Designing an antibody Fv against a VOC domain-containing protein

The starting design is an antibody Fv that sits on the strands and loops of a VOC domain-containing protein from Intestinibaculum porci, mostly through its heavy chain. All structures and outcomes here are model predictions, not experimental measurements.

Target sequence: MTEHIVYVHDPKAMKAYYTDKLGFTLLAEREGPRYVLGFENTPIRIVLASRHLATDPKQANEMPSLLLKVKDIHKVYNTMRDRGVVVSDLFELGDMKTFNFADGENHYMACWQR

Starting design: VH: EVQLVQSGAEVKKPGASVKVSCKASGYFSTSGLIYWVRQAPGQGLEWIGEIHPILGYINFNEKFKSRATLTVDTSTSTAYLELSSLRSEDTAVYYCARHLVEIYWGQGTLVTVSS VL: DIQMTQSPSSLSASVGDRVTITCKASQNTSNSVAWFQQKPGKAPKGLIRSNGGLSSGVPSRFSGSGSGTDFTLTISSLQPEDFATYYCQQRYGNSLTFGQGTKVEIK

In silico complex, binder last:
């Protein structure tokens, strides 16, 4: 399990965006607030936190390099696109498929499947 | 805002090598595919190759495969194209691009190969 | 290997004109194309993604259509800032290919 903190301007709104648009599941709410989110069976956790909670200005501006391994990338892609999520093309890179998407504050992430 | 800043113009002799850098300004994700494209004077766009450092994928246009090397230093968010055995027809503006959702392009690097 | 052939190689048009640019693939790859705009001395700029989506900040007067081997970029009402060179691009297999470009000039 690996937690990645994403510093956002509006943690409550972004929690709703991640759950309702991106298909994340809220796993916990910590003080601050900090929202702990998971995606499918991935071991990756995203922690949404307000930018003022960052101890280093560089940390608050950091864009996470997250690739979420999924079981059915076409289903995930179509669902996100149907919900109005800004998505890239779905790429075939050798034996892998991948696409990038943006969250509600333009943090870029990716899904991939072998 | 994603900005890509490339290294400055280069003048090279035939047979030399050139290494062009492409640094992301500020912080951004390296989860996207990185392309290299060139444009000779008065000509169109020509794909050189691409790299996805996190997925471990590299691929080249066959035309460049024997002479081009693509690398990424993820700690500095900097991609590199090295092109060896330069010829006069390699004179071009060389672009990097990062394909996240949008495609973000560097400003271009002019490489002039002349004797 | 796929060749992408654009037509016309250049055209002259007036502000307000409807402009169409075609892009023909040398074989049917079942993929669509992306479209790019380039102004002199500038890097290319994305217009239309292969999935049909408009790139961020691109006005709705730009649209892409087509399938199989024949693809079209349409500018419904040409504006002064649209005078540029346009490229189509297709990914097929492990290759990425650009069309040769179509220059749109002031009439």
């Amino acid at each position: 399990m690996t937690e990645h903190i994403v510093y956002v301007h509006d943690p409550k709104a972004m929690k709703a965006y991640y759950t309702d648009k991106l298909g994340f599941t809220l796993l916990a709410e910590r003080e601050g607030p900090r929202y702990v989110l998971g995606f499918e069976n991935t071991p990756i956790r995203i922690v949404l936190a307000s930018r003022h909670l960052a101890t280093d200005p560089k940390q608050a501006n950091e864009m996470p390099s997250l690739l979420l391994k999924v079981k059915d990338i076409h289903k995930v892609y179509n669902t996100m696109r149907d919900r109005g999520v800004v998505v890239s093309d779905l790429f075939e890179l050798g034996d892998m498929k991948t696409f990038n998407f943006a969250d509600g504050e333009n943090h870029y992430m990716a899904c991939w499947q072998r | 805002e994603v900005q890509l800043v490339q290294s400055g113009a280069e003048v090279k002799k035939p047979g030399a090598s050139v290494k062009v850098s492409c640094k992301a300004s500020g912080y951004f994700s390296t989860s996207g595919l990185i392309y290299w494209v060139r444009q000779a004077p008065g000509q169109g766009l020509e794909w050189i190759g691409e790299i996805h450092p996190i997925l471990g994928y590299i691929n080249f246009n066959e035309k460049f495969k024997s002479r081009a090397t693509l690398t990424v230093d993820t700690s500095t968010s900097t991609a590199y194209l090295e092109l060896s055995s330069l010829r006069s027809e390699d004179t071009a503006v060389y672009y990097c691009a990062r394909h996240l959702v949008e495609i973000y392009w560097g400003q271009g690097t002019l490489v002039t190969v002349s004797s | 290997d796929i060749q992408m052939t654009q037509s016309p190689s250049s055209l002259s048009a007036s502000v307000g004109d409807r402009v169409t640019i075609t892009c023909k693939a040398s074989q049917n790859t079942s993929n669509s194309v992306a479209w790019f705009q380039q102004k002199p001395g500038k890097a290319p700029k994305g217009l239309i993604r292969s999935n049909g989506g408009l790139s961020s900040g691109v006005p709705s007067r730009f649209s892409g259509s087509g399938s199989g081997t024949d693809f079209t970029l349409t500018i419904s009402s040409l504006q002064p800032e649209d005078f540029a060179t346009y490229y189509c691009q297709q990914r097929y297999g492990n290759s990425l290919t650009f069309g040769q470009g179509t220059k749109v000039e002031i009439k």

Numbering is sequential along each chain, not by an antibody scheme. Heavy Thr30 and Ser31 hydrogen bond to target Ser65 and Asn100, respectively. Heavy Leu55 rests on target Leu67, Met96, Thr98 and Trp112, while CDR-H3 covers target Phe91 and Tyr108. Light Asn51 hydrogen bonds to the target loop carrying Val87 and Asp89.

The first design changes heavy His99 to Glu and light Asn51 to Ala. Predicted binding is about the same, so the start stays. Heavy Glu99 still lies against target Phe91 and adds a backbone hydrogen bond to target Asn100, while light Ala51 gives up the bonds to target Val87 and Asp89. The effects may cancel, or both may be small.

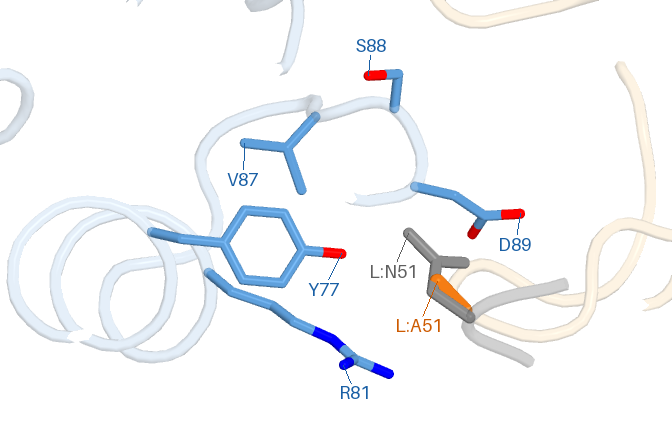
Light Asn51 to Ala near target Val87 and Asp89, with the old side chain gray, the new one orange and target residues blue. The close-ups each come from a single predicted structure, whose polar contacts are dashed; some don't hold up in repeat predictions, and the text doesn't count them.

Next come heavy Ser31 to Leu and light Leu96 to Arg. The result is a predicted gain, and both are kept. Heavy Leu31 loses serine's side-chain hydrogen bond to target Asn100 but keeps the backbone one, and spreads over target Ser65, Tyr108, Met109 and Ala110. That largely nonpolar patch plausibly suits leucine. Light Arg96 bonds to the backbone of target Glu92, where leucine made no lasting contact, so either mutation could contribute.

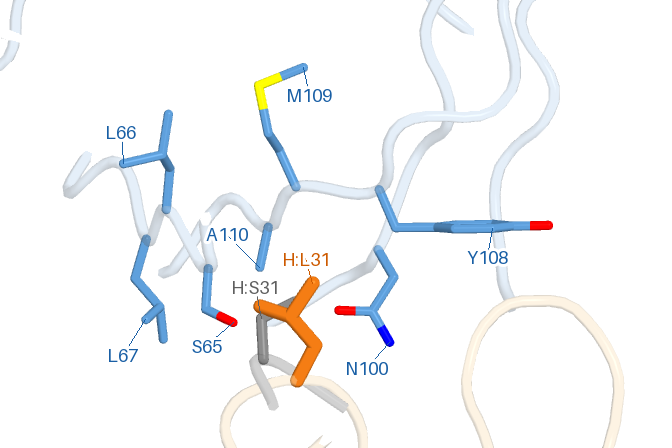
Heavy Ser31 to Leu among target Ser65, Asn100, Tyr108, Met109 and Ala110.

Changing heavy Leu100 to Gln and light Asn94 to Arg leaves predicted binding level with the best design so far, and neither is kept. Heavy Gln100 holds the same backbone bond to target Asn100 and touches target Tyr108. Light Arg94 trades a hydrogen bond to target Gly94 for simple packing, apparently with little net effect.

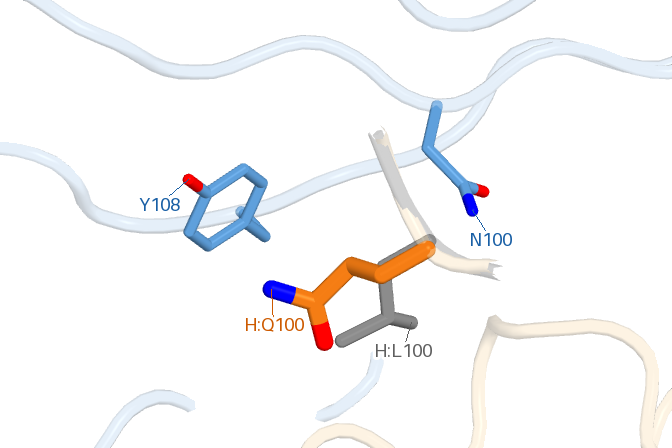
Heavy Leu100 to Gln beside target Asn100 and Tyr108.

With heavy Ile54 to Ala and heavy Leu55 to Phe, the design is predicted to bind more tightly and becomes the best so far. Heavy Ala54 nearly lets go of target Leu67, while heavy Phe55 covers target Leu67, Met96 and Trp112 and regains target Thr98. A broad aromatic ring may fit this hydrophobic surface better, perhaps with room from its smaller neighbor, though neither mutation is tested alone.

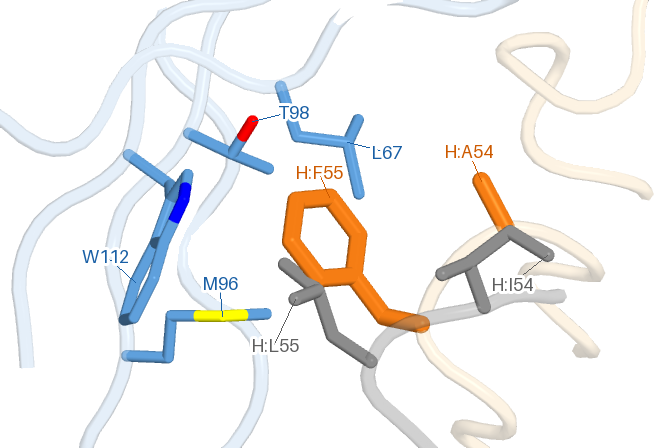
Heavy Leu55 to Phe and Ile54 to Ala, with target Leu67, Met96, Thr98 and Trp112.

For heavy His99 to Val with light Arg96 to His, the predicted effect is negative, and the pair is dropped. Heavy Val99 keeps target Phe91 but loses target Asp89. Light His96, shorter than arginine, no longer reaches target Glu92, and bonds from light Gly93 and Asn94 to the target also go, suggesting a looser CDR-L3.

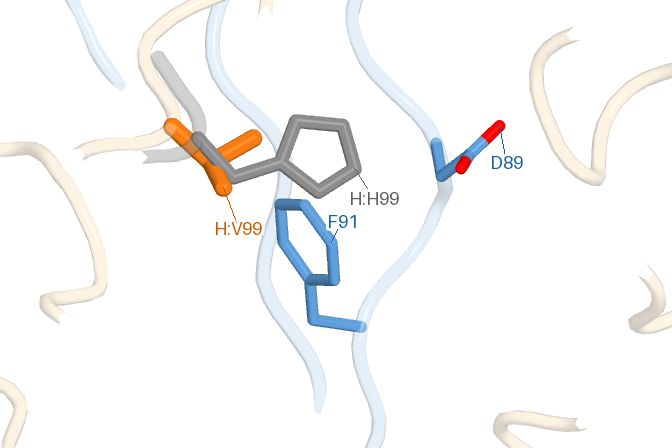
Heavy His99 to Val next to target Asp89 and Phe91.

Heavy His99 to Glu alone is predicted to be neutral and is not adopted. Contact with target Phe91 survives, but a negative charge now sits near target Asp89. New hydrogen bonds from heavy Tyr57 to target Gly94 and from light Asn51 to target Asp89 may offset the repulsion.

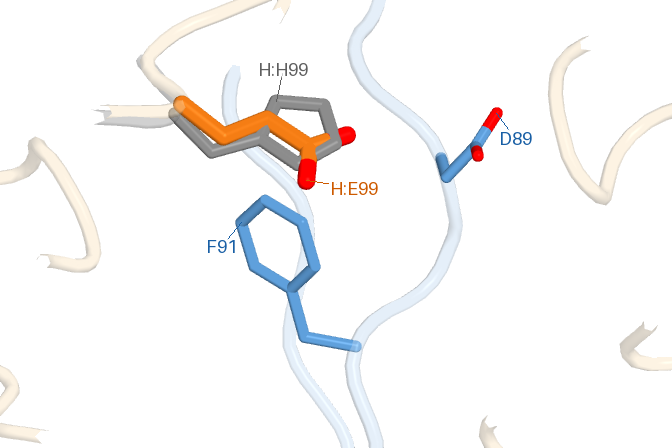
Heavy His99 to Glu, shown with target Asp89 and Phe91.

Mutating heavy Leu31 to Gly and light Asn51 to Ala is expected to hurt, so the best design so far stands. Glycine has no side chain to cover target Tyr108, Met109 and Ala110, and the backbone bond to target Asn100 disappears. Light Ala51 touches target Val87 in place of hydrogen bonding to target Tyr77 and Asp89. The Fv also shifts, and heavy Phe55 comes off target Leu67 and Thr98.

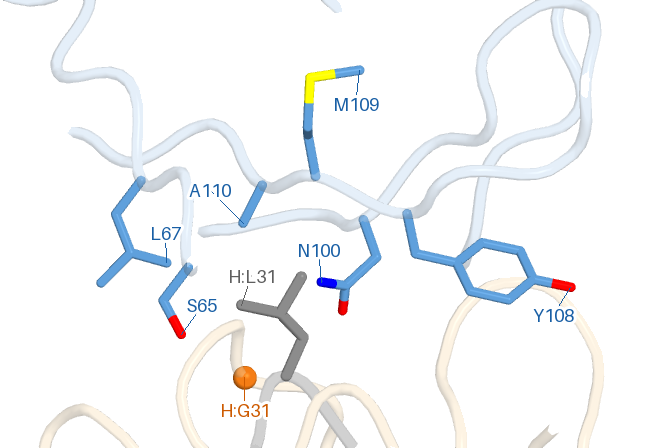
Heavy Leu31 to Gly facing target Asn100, Tyr108, Met109 and Ala110.

Another design pairs heavy Leu31 to Val with heavy Leu100 to Asp. It is predicted to bind more weakly and is set aside. The shorter valine still meets target Tyr108 and Ala110 but misses target Ser65 and Met109. Heavy Asp100 keeps leucine's contacts, although partly burying a charge against target Tyr108 could carry its own cost.

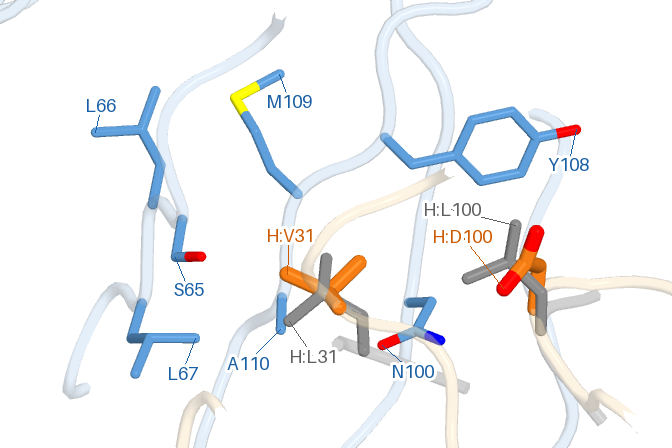
Heavy Leu31 to Val and Leu100 to Asp, with target Ser65, Asn100, Tyr108 and Met109.

Heavy Tyr27 to Leu plus heavy Leu100 to Met makes no clear predicted difference, and neither carries forward. Heavy Tyr27 only grazes target Met63, so little is lost when leucine makes no contact. Methionine, also flexible and nonpolar, reproduces heavy Leu100's backbone bond to target Asn100 and its packing against target Tyr108.

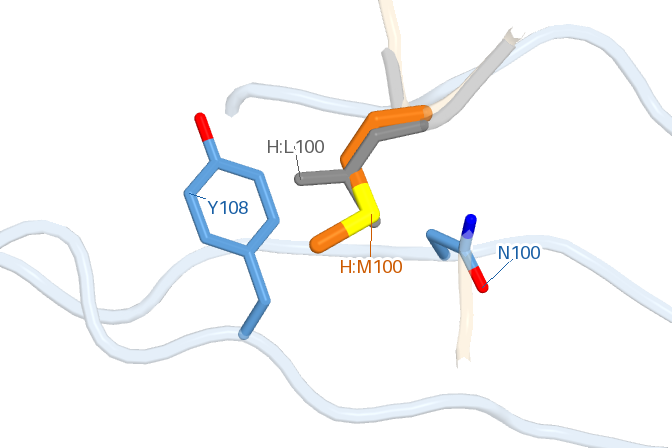
Heavy Leu100 to Met alongside target Asn100 and Tyr108.

Heavy Gly32 to Ala is predicted to strengthen binding and joins the best design so far. Neither residue holds a contact with the target, and heavy Val101 loses touch with target Val87, so the contacts do not explain the gain. Alanine restricts the backbone more than glycine does, and might steady the loop that presents heavy Leu31.

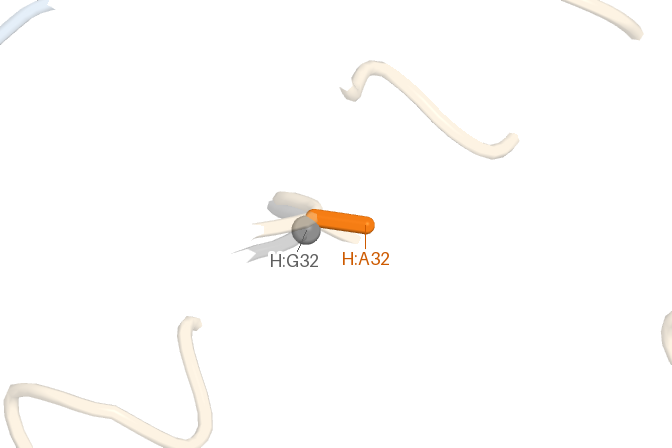
Heavy Gly32 to Ala, with no target residue close enough to draw.

Taking heavy Leu31 to Pro and light Asn94 to Ile gives a predicted loss, and both are discarded. Proline only brushes target Ser65, giving up leucine's packing and the backbone bond to target Asn100. Its ring may also distort the loop. Light Ile94 has no polar side chain to replace asparagine's bond to the backbone of target Gly94.

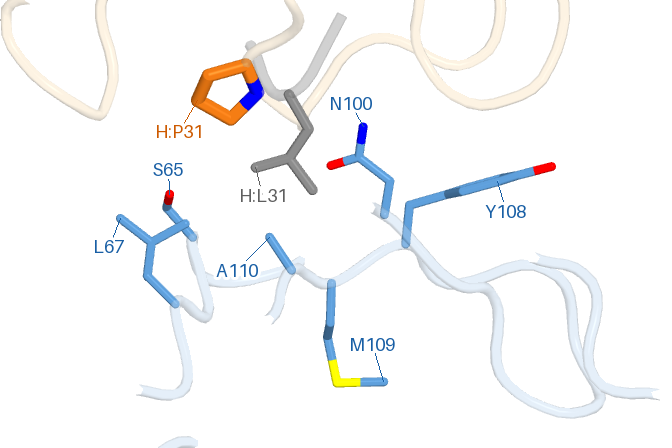
Heavy Leu31 to Pro near target Ser65, Asn100 and Tyr108.

The combination of heavy Leu100 to Trp and light Asn51 to Gln is predicted to weaken binding and is not kept. Tryptophan adds bulk without adding contacts. Light Gln51 rests against target Tyr77 and Leu90 and keeps a backbone bond to target Arg81, but loses asparagine's side-chain bonds to target Tyr77 and Arg81. The extra methylene may put the amide out of position.

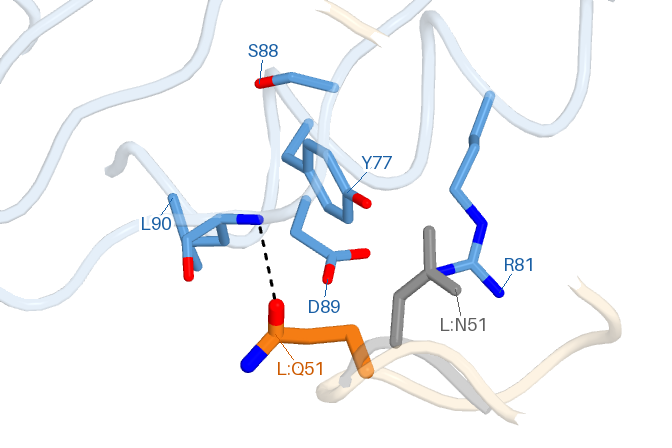
Light Asn51 to Gln among target Tyr77, Arg81 and Leu90.

On its own, heavy Leu31 to Gln has a negative predicted effect, so leucine stays. Glutamine keeps the backbone bond to target Asn100, adds a bond to the backbone of target Leu66, and touches target Leu67, Met109 and Ala110. It leaves target Ser65 and Tyr108, however, and the salt bridge from light Arg49 to target Asp89 is lost. This single mutation suggests that leucine's nonpolar fit is worth more here than an added hydrogen bond.

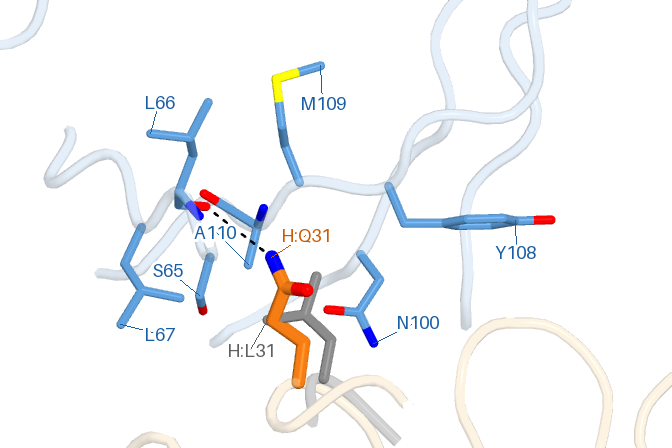
Heavy Leu31 to Gln with target Ser65, Leu66, Leu67 and Tyr108.

Heavy His99 to Glu returns, now with heavy Ala32 in place. Predicted binding again hardly moves, and histidine remains. As before, glutamate lies on target Phe91 with its charge near target Asp89, while heavy Tyr57 and light Asn51 gain hydrogen bonds that may compensate.

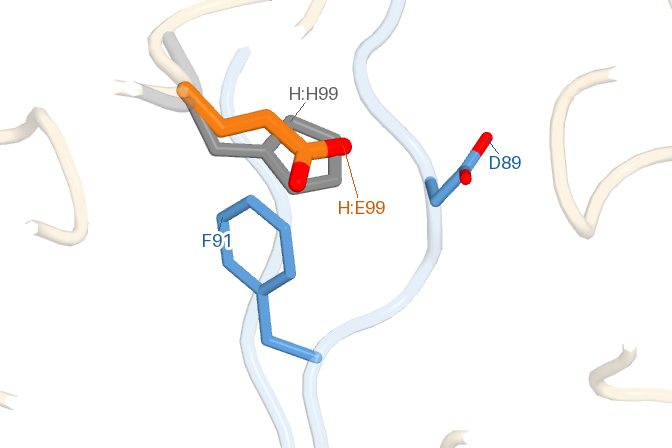
Heavy His99 to Glu beside target Asp89 and Phe91.

A design with heavy Thr30 to His and light Arg96 to Lys is predicted to bind about as well as the best so far, which stays. Heavy His30 loses threonine's hydrogen bond to target Ser65. Lysine, long and positive like arginine, preserves the bond to the backbone of target Glu92. Light Gly93 and Asn94 lose their bonds to target Glu92 and Gly94, while heavy Tyr57 bonds to the latter.

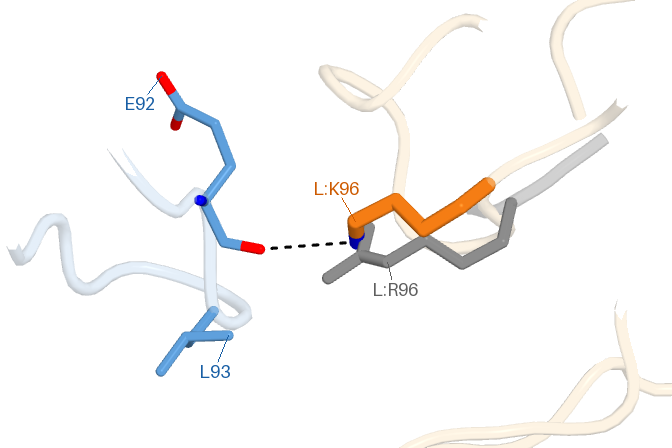
Light Arg96 to Lys next to target Glu92 and Leu93.

Light Gly53 to Leu with light Arg96 to Gly is expected to neither help nor hurt, and is not retained. Light Leu53 settles against target Arg81, which glycine hardly reached, while light Gly96 loses the bond to target Glu92. Light Arg49's salt bridge also goes, but heavy His52 and Phe55 gain contact with target Phe91 and Leu93, respectively. The new packing may balance the polar losses.

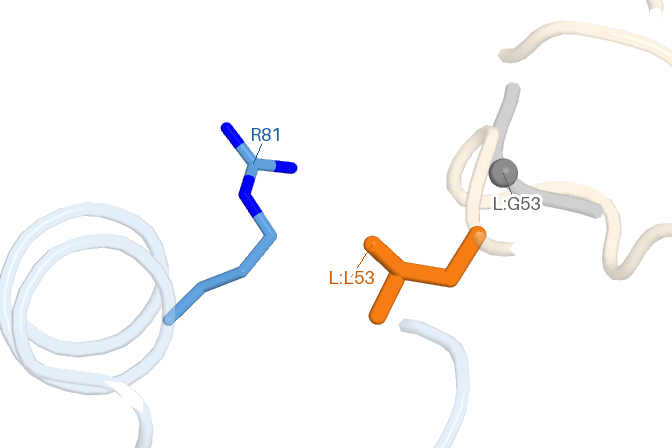
Light Gly53 to Leu near target Arg81.

Heavy Leu100 to His and light Arg96 to Thr together bring a predicted loss, so neither is taken up. Histidine keeps the backbone bond to target Asn100 and the contact with target Tyr108. Threonine falls short of target Glu92, and light Tyr92 leaves that residue too, although light Arg91 bonds to it. Since the design with light Gly96 held level, the missing arginine bond may not be the whole explanation.

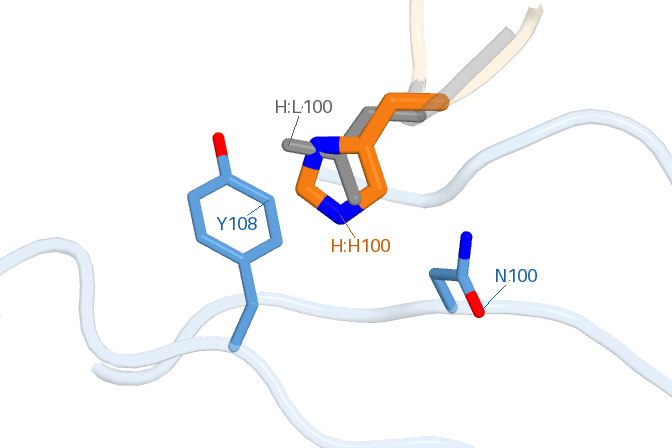
Heavy Leu100 to His, shown with target Asn100 and Tyr108.

Changing heavy Tyr27 to Trp leaves predicted binding essentially unchanged, and tyrosine stays. Tyrosine leans on target Tyr108, whereas tryptophan only skims target Met63 and Tyr108. Together with the earlier leucine variant, this suggests the position contributes little.

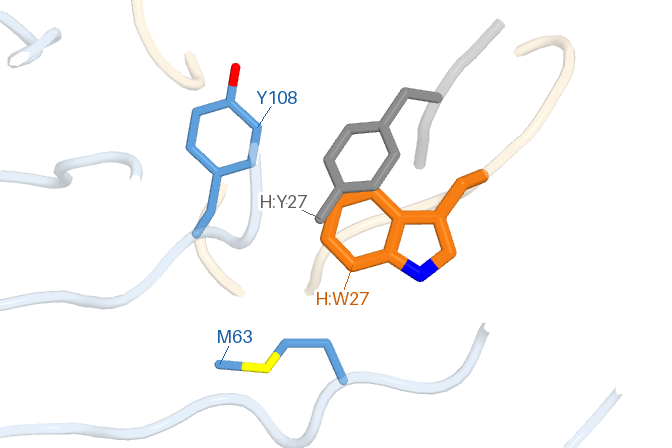
Heavy Tyr27 to Trp near target Met63 and Tyr108.

The best design overall carries heavy Ser31 to Leu, Gly32 to Ala, Ile54 to Ala and Leu55 to Phe, plus light Leu96 to Arg. It is predicted to bind far more tightly than the start, with a confidently modelled interface.

Final design: VH: EVQLVQSGAEVKKPGASVKVSCKASGYFSTLALIYWVRQAPGQGLEWIGEIHPAFGYINFNEKFKSRATLTVDTSTSTAYLELSSLRSEDTAVYYCARHLVEIYWGQGTLVTVSS VL: DIQMTQSPSSLSASVGDRVTITCKASQNTSNSVAWFQQKPGKAPKGLIRSNGGLSSGVPSRFSGSGSGTDFTLTISSLQPEDFATYYCQQRYGNSRTFGQGTKVEIK

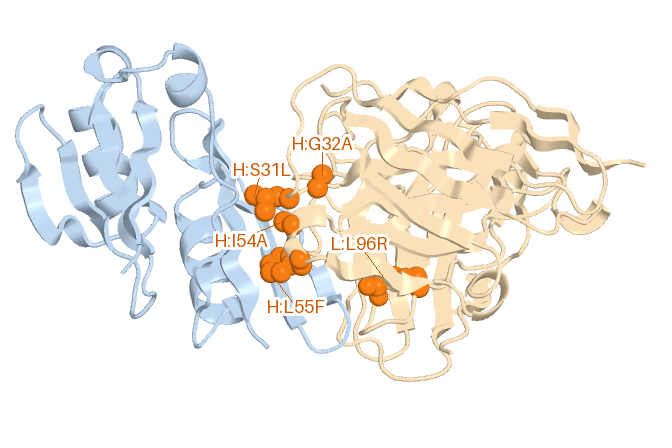
The whole final complex, with the target pale blue, the binder pale orange and side chains that differ from the start as orange spheres.

Against this target, the predictions favor well-fitted nonpolar side chains on the strands. The clearest case is leucine at heavy 31, over target Tyr108, Met109 and Ala110, with alanine next to it at heavy 32. Phenylalanine at heavy 55, paired with alanine at heavy 54, suits the patch around target Leu67, Met96 and Trp112. On the light chain they favor polar partners: Asn51 for target Tyr77 and Arg81, and Arg or Lys at 96 for the backbone of target Glu92, though that evidence comes from paired mutations. Light Arg49 and Ser50 engage target Asp89 but are never varied.

The predictions tolerate substitutions at heavy 27, Glu at heavy 99, and Met or Gln at heavy 100, without rewarding them. They disfavor the designs with Asp, Trp or His at heavy 100, or Val at heavy 99, although a partner mutation could be responsible each time. Most consistently, they argue against a smaller, polar or proline residue at heavy 31.